# Nanobody variants against a bacterial AlpA family phage regulatory protein

Target, the AlpA family protein: MNETLVTNQLSGFLRLEQVLQLIPVSKATWWNGCRSGQFPKPYKLAPRVTAWKANDIRQWIERFDSTYPATEI

Starting nanobody (VHH): QVQLQESGGGLVQAGGSLRLSCAASGRTSSLFSMGWYRQAPGKEREFVATIIRGLPPFYADSVKGRFTISRDNAKNTVYLQMNSLKPEDTAVYYCAAHRIIIDRELGTLSPIRYWGQGTQVTVSS

Co-folded model of the target and the binder:
């Protein structure tokens, strides 16, 4: 059964749930990788608002997906 | 456009081992990741393990040290070796694969997730 697609702006920010729709790991794994530097770093946009730059996520993905057709520019 | 077929499930005694396979067919060269989720009766589907292209495998804490995910790129197949099985590992195991579409003109990132039909693993005490 296919899950609902999520469309994200490349210049915006993504919250944790949006990131996990793109990068299929557990919340714990994602946070551990952020702490170790394996995943892109988060930003605190406000005291209770943590997010990732969409462009950082895209660049991280492209590092590992050289065959993706959407890079045709 | 990607089809996933799991195999290798079954009944096993606690402490035993099983090896699950997931063969991908169709447009597999664009897959970003392949991995495993599981769903026990009355519970939500949970992450087990994944291989993301170009990275070491990732595991849920509950299976680290007992389960090993591997990939045979020539066969477009991922495996889940499950050792030291516990009754708590009883679930339907689903193979999952992910594509990511990056459209720089529209400014979008679009995940596409594919699921297999699932294979039952039952661990008796």
């Amino acid at each position: 059964m296919n899950e609902t697609l999520v469309t994200n702006q490349l210049s915006g920010f993504l919250r944790l749930e949006q990131v996990l729709q793109l990068i299929p790991v557990s919340k714990a794994t994602w946070w551990n990788g952020c702490r170790s530097g394996q995943f892109p770093k988060p930003y605190k946009l406000a005291p209770r608002v943590t997010a990732w730059k969409a462009n950082d996520i895209r660049q991280w993905i492209e590092r590992f997906d050289s065959t993706y057709p959407a890079t045709e520019i | 456009q990607v089809q996933l077929q799991e195999s290798g499930g079954g009944l096993v005694q606690a402490g035993g081992s099983l090896r699950l396979s997931c063969a991908a067919s169709g447009r597999t060269s664009s897959l970003f990741s392949m991995g495993w989720y599981r769903q026990a009766p009355g519970k939500e589907r949970e992450f087990v393990a994944t291989i993301i292209r170009g990275l070491p495998p990732f595991y849920a804490d509950s299976v680290k040290g007992r389960f090993t995910i591997s990939r045979d790129n020539a066969k477009n197949t991922v495996y889940l070796q499950m050792n030291s099985l516990k009754p708590e590992d009883t679930a339907v195991y689903y193979c999952a694969a992910h594509r990511i579409i990056i459209d720089r003109e529209l400014g979008t990132l679009s995940p596409i997730r594919y699921w297999g039909q699932g294979t039952q693993v039952t661990v008796s005490s």

The site spanned the target's N-terminal strand (N2 to Q9), a largely hydrophobic stretch from L20 to T29, and a helix bearing R58, I61 and E62, followed by the C-terminal tail. Numbering is sequential along each chain, not by an antibody scheme. All structures and binding outcomes here were predicted computationally, and none was measured.

## Variant 1: R104Y/L109T

The start served as the first running best. Its placement on the target was uncertain, so CDR3 residues R104 and L109 had no assignable partners. Replacing them with tyrosine and threonine ranked lower. The placement stayed uncertain, leaving no structural explanation.

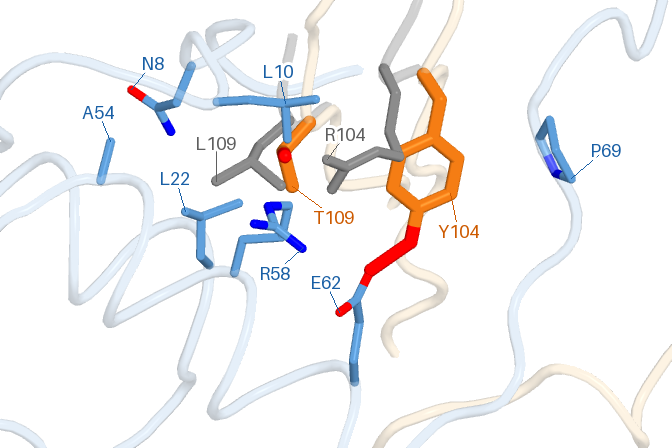
R104Y/L109T near target L10, L22, R58 and E62, with old side chains gray, new ones orange and target residues blue. Each close-up shows one of several predicted models, with close polar atoms joined by dashes; the text counts only contacts that most of the models share.

## Variant 2: R104E/E105R

These edits swapped neighboring CDR3 charges whose partners were unknown. The predicted effect was negative. Net charge was preserved, so its arrangement may have mattered, but no reliable complex emerged to show how.

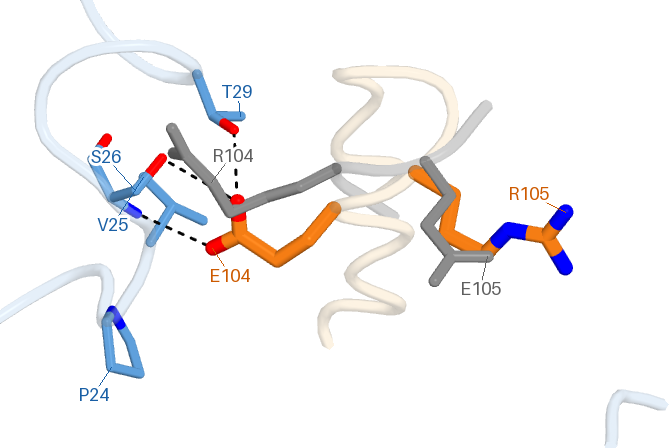
R104E/E105R near target P24 to S26, with the old binder overlaid on the new pose.

## Variant 3: I52R

In CDR2, hydrophobic I52, also without defined contacts, became a long, positively charged arginine. The variant underperformed in silico, and its docking was too doubtful to reveal why.

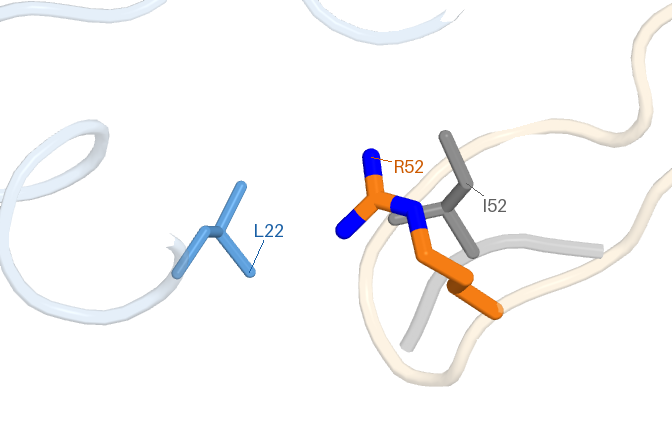
I52R near target L22, with the old binder overlaid on the new pose.

## Variant 4: I102L/L109F

CDR3 residues I102 and L109, neither reliably placed, changed shape while staying hydrophobic. The pair came out behind in the prediction. The interface remained unresolved, and neither edit could be singled out.

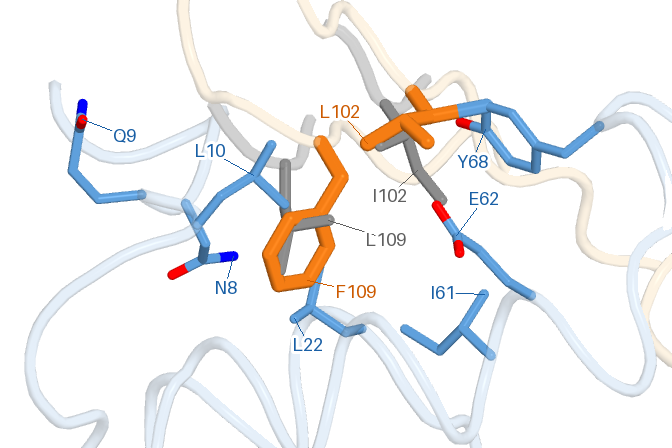
I102L/L109F among target L10, L22, I61 and E62.

## Variant 5: L109W

Binder L109, its surroundings still undefined, was changed alone to tryptophan. This was predicted to be harmful. Excess bulk was a possible cause, though there were no trustworthy contacts to confirm it.

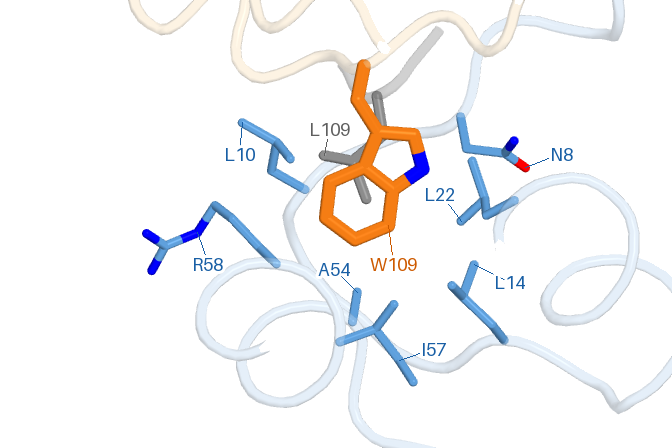
L109W beside target L10, L22, I57 and R58.

## Variant 6: G54M

G54 in CDR2, with no known partner, became methionine. The variant ranked below the start and again lacked a settled pose. Glycine permits backbone turns that other residues disfavor, which this loop may have needed.

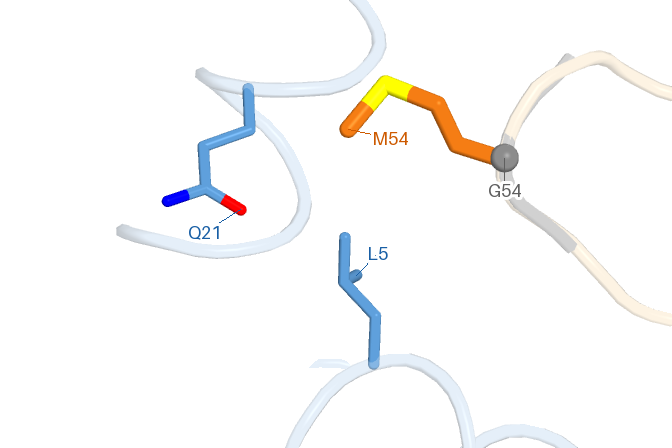
G54M near target L5 and Q21, with the old binder overlaid on the new pose.

## Variant 7: P111A

Alanine replaced CDR3 residue P111, whose contacts were likewise undetermined. The predicted effect was strongly positive, and this became the running best.

The complex was now well defined, with A111 hydrogen bonding backbone to backbone with target V6 and resting against target L22. Proline lacks an amide hydrogen and restricts the backbone, so removing it probably let CDR3 pair with the target's strand.

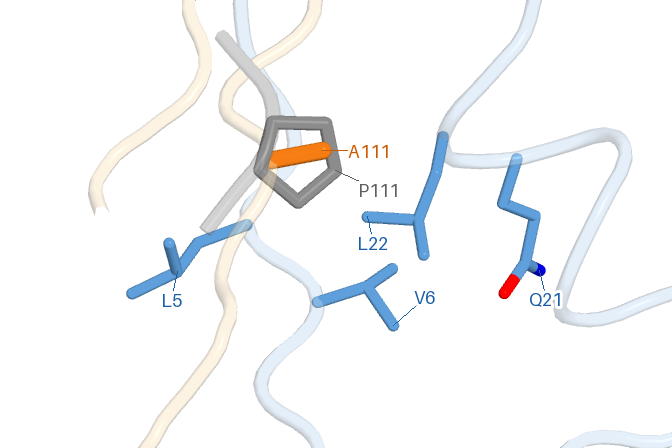
P111A beside target L5, V6, Q21 and L22.

## Variant 8: S33I/H98A

S33 in CDR1 grazed target P24, and H98 in CDR3 leaned on it. With isoleucine and alanine in their places, the design ranked far lower. The defined pose was lost. Crowding at binder position 33 or lost support at 98 could each have been responsible.

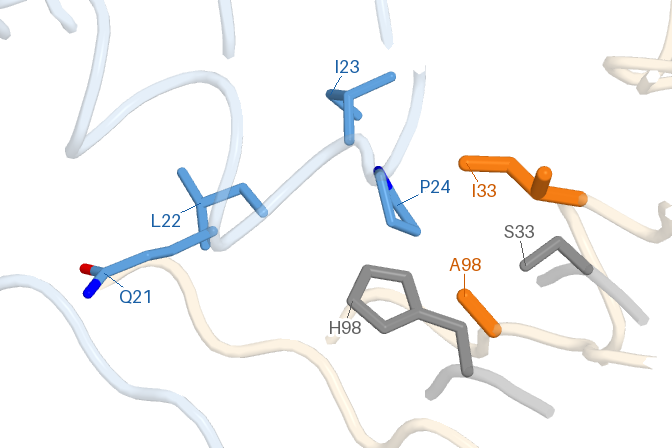
S33I/H98A around target Q21 to P24.

## Variant 9: S29D/S110E

Acidic residues replaced S29 in CDR1, which had no persistent partner, and S110 in CDR3, which hydrogen bonded to target T7. The variant underperformed in silico.

D29 stayed unengaged, while E110 lay against target T4 instead. New backbone bonds formed with target E3 and L5, but binder L109 left target L10. This suggested a less favorable strand alignment.

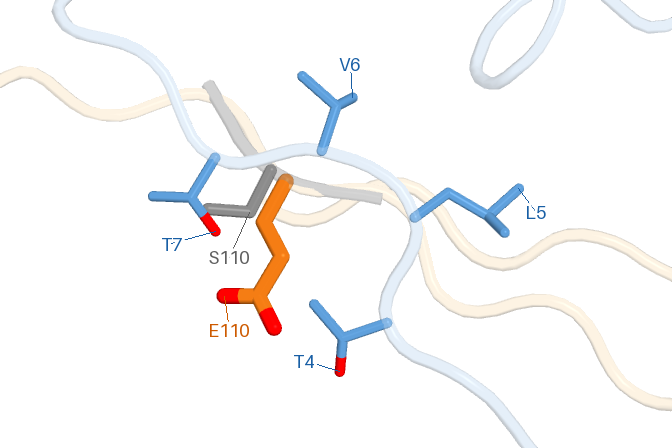
S110E along target T4 to T7.

## Variant 10: R53K/Y114N

R53 in CDR2 brushed target F64, T67 and Y68, while Y114 in CDR3 rested on target E3. Lysine and asparagine there were predicted to be harmless but no better, and were not kept.

In a shifted pose, K53 skimmed target F64 and N114 target M1. Gains at target L5 may have offset losses at target L10 and I23.

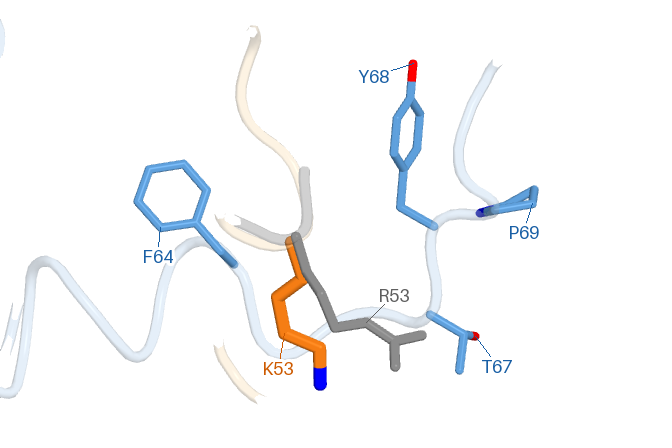
R53K near target F64, T67 and Y68.

## Variant 11: F58D/L109I

Binder F58 in CDR2 lay against target V25, T29 and F39. Binder L109 paired with the backbone of target N8 and nestled among target L10, L22, I57 and R58. Changing them to aspartate and isoleucine came out far ahead in the prediction, and both edits were carried forward.

D58 hydrogen bonded to target S26 and T29, including the S26 backbone. Hydroxyls and backbone amides are natural partners for a carboxylate. I109 kept the strand pairing and its contact with target L10, L22 and R58. The new polar bonds offered a plausible explanation, but neither edit was tested alone.

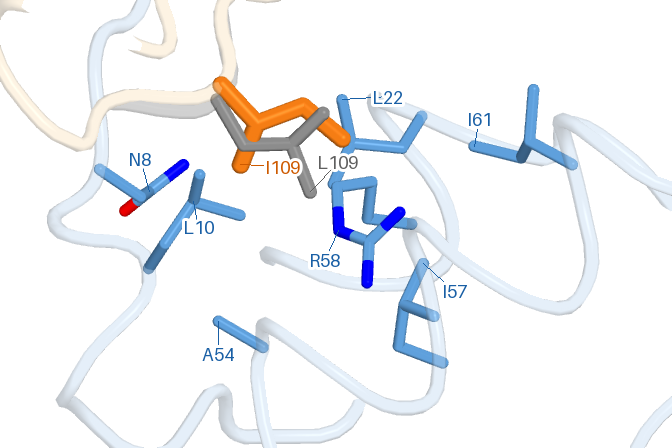
L109I among target N8, L10, L22 and R58.

## Variant 12: R104Y

Binder R104 formed a salt bridge with target E62 but sat near the like charge of target R58. Tyrosine ranked about level and was not adopted.

Y104 hydrogen bonded to target E62 and lay along target R58, while binder I100 and I102 lost touch with target I73. Relief of repulsion may have balanced the lost attraction.

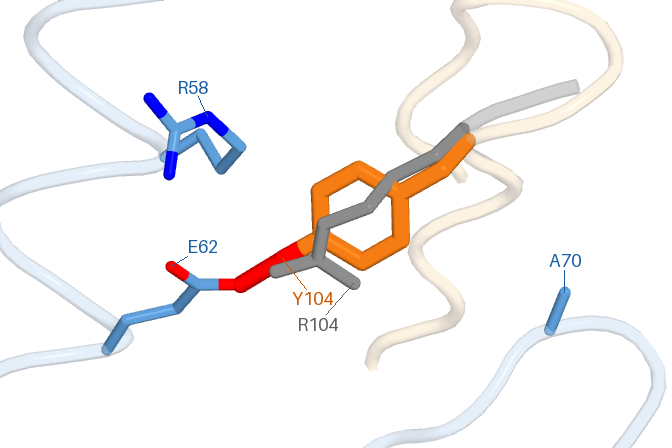
R104Y beside target R58, E62 and A70.

## Variant 13: I52N/H98V

Binder I52 contacted target I23 and P24, and binder H98 also met that proline. The asparagine and valine pair outperformed the running best in silico and replaced it.

N52 hydrogen bonded to the backbone of target P24, whereas V98 only grazed the area. Binder T50 gained a bond to the same backbone, and binder F32 and S33 settled against target I23 and P24, respectively. Together, the edits seemed to seat this target loop more snugly.

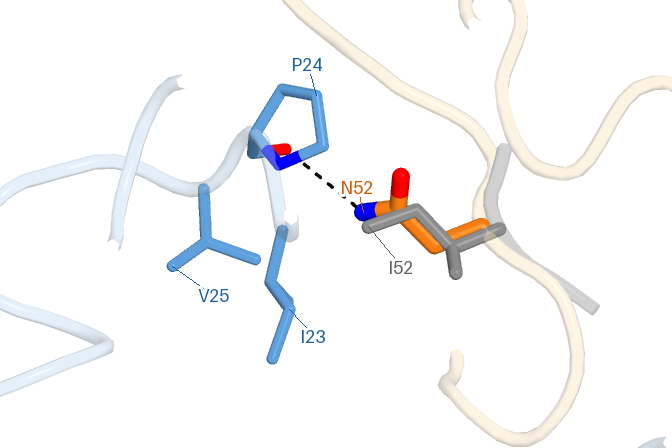
I52N beside target I23, P24 and V25.

## Variant 14: I109L/I112T

Binder I109, paired with target N8 and touching target L10, L22 and R58, reverted to leucine. Binder I112, in light contact with target E3 to L5, became threonine. The predicted effect was strongly negative.

The pose moved: L109 paired with target T7 and left target L10 and L22, while T112 reached target N2. The strand had apparently slipped out of register, which either edit could have caused.

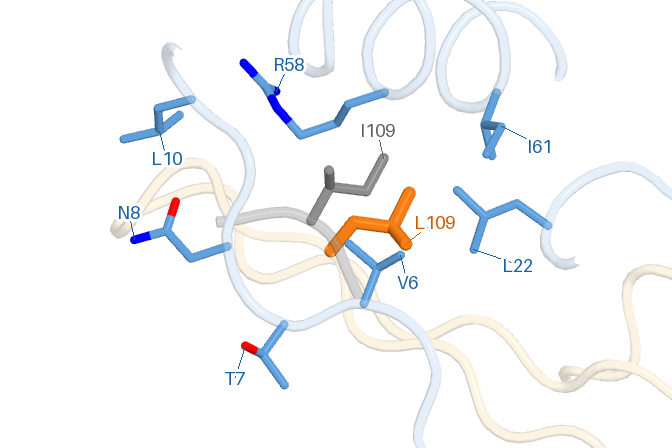
I109L near target T7, N8, R58 and I61.

## Variant 15: R104Y

Tyrosine was tried again in the updated running best, where binder R104 still bridged to target E62 near target R58. The predicted effect was negligible, and arginine stayed. Y104 again bonded to the glutamate and leaned on the target's arginine, apparently an even trade.

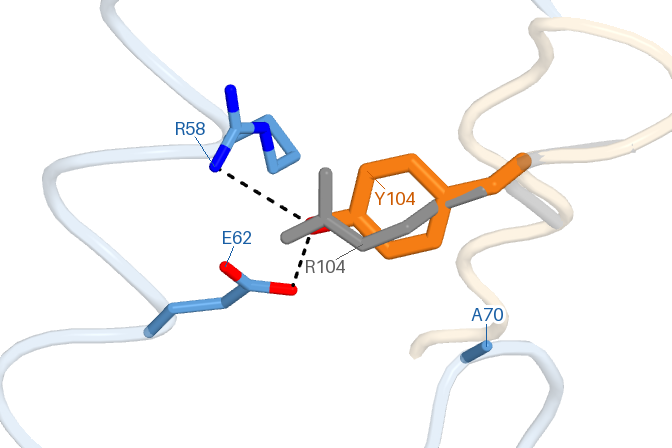
R104Y with target R58 and E62.

## Variant 16: F32H/V98M

F32 in CDR1 sat against target I23 and I61, and binder V98 lightly touched target Q21, L22 and P24. Histidine and methionine came out roughly even in the prediction and were not retained.

H32 only brushed target I61 and D65, while M98 pressed against target L22 and P24. Fuller contact at one position may have compensated for looser contact at the other.

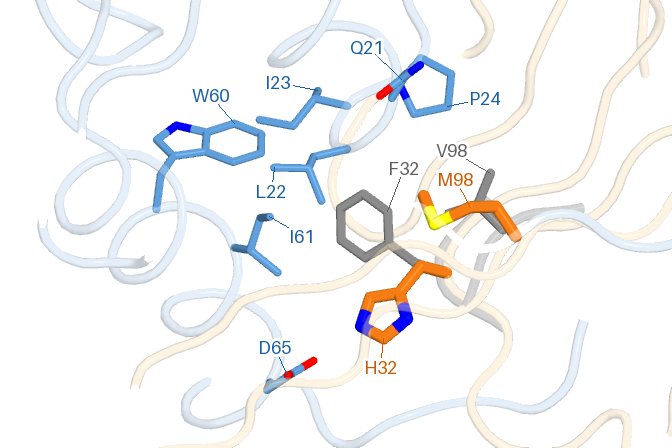
F32H/V98M among target L22, I23, P24 and I61.

## Variant 17: I102P

Binder I102, lying across target R58 and E62, became proline. The edit was predicted to be very harmful.

P102 kept only target E62. Farther along CDR3, G107 lost its backbone bond to target L10 and T108 left target T7. Proline probably distorted the loop leading into the paired strand.

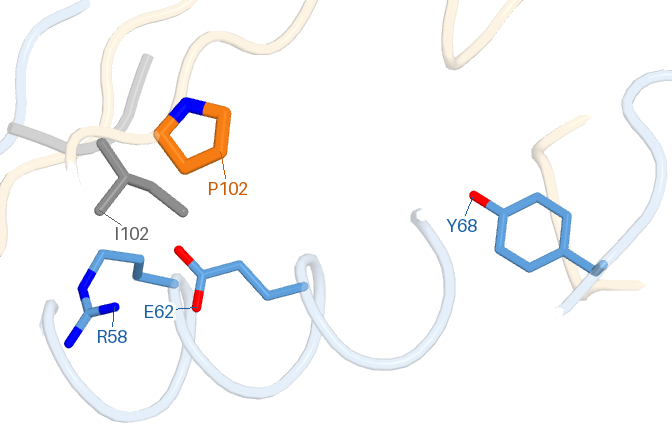
I102P near target R58, E62 and Y68.

## Variant 18: A111W

Tryptophan replaced binder A111, which bonded to the backbone of target V6 and touched target L22. The variant ranked lower.

W111 reached target L14, Q18, Q21 and L22 and hydrogen bonded to Q21. However, the bond to target V6 disappeared, as did that from binder R113 to the target Q21 backbone. The large ring likely gained side-chain contact at the expense of strand pairing.

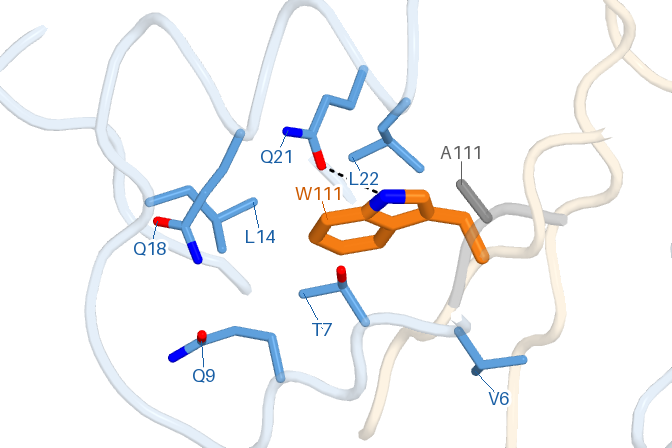
A111W among target V6, L14, Q18, Q21 and L22.

## Overall best: I52N/F58D/H98V/L109I/P111A

Variant 13 was the overall best and ranked far higher than the start.

Its sequence: QVQLQESGGGLVQAGGSLRLSCAASGRTSSLFSMGWYRQAPGKEREFVATINRGLPPDYADSVKGRFTISRDNAKNTVYLQMNSLKPEDTAVYYCAAVRIIIDRELGTISAIRYWGQGTQVTVSS

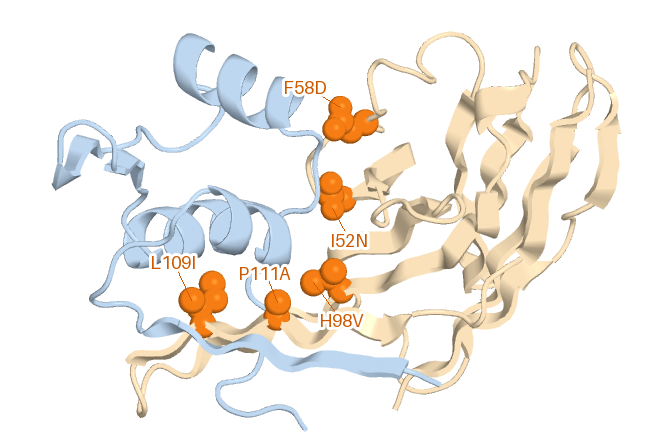
The final complex, with the target pale blue, the binder pale orange and side chains that differ from the start as orange spheres.

## What the predictions favored

The predictions favored a CDR3 that paired with the target's N-terminal strand. Binder G107, I109, A111 and R113, with framework W115, made backbone bonds to target L10, N8, V6, T4 and N2, respectively. Small alanine suited binder position 111, the clearest single-edit gain. The best design also had a branched aliphatic residue at 109, against target L10 and L22, and serine at 110, bonded to target T7.

Around target P24 to T29, it used short polar side chains (binder T50, N52 and D58), although the gains there came from paired edits. Hydrophobic binder F32, I100 and I102 covered target L22, I23 and the helix face around target I61. Binder position 104 accepted arginine or tyrosine.

The predictions argued against proline at binder positions 102 and 111, tryptophan at 111, and combinations that shifted the strand register. Arginine at 52, methionine at 54 and tryptophan at 109 were also disfavored, though tested only while the pose was uncertain.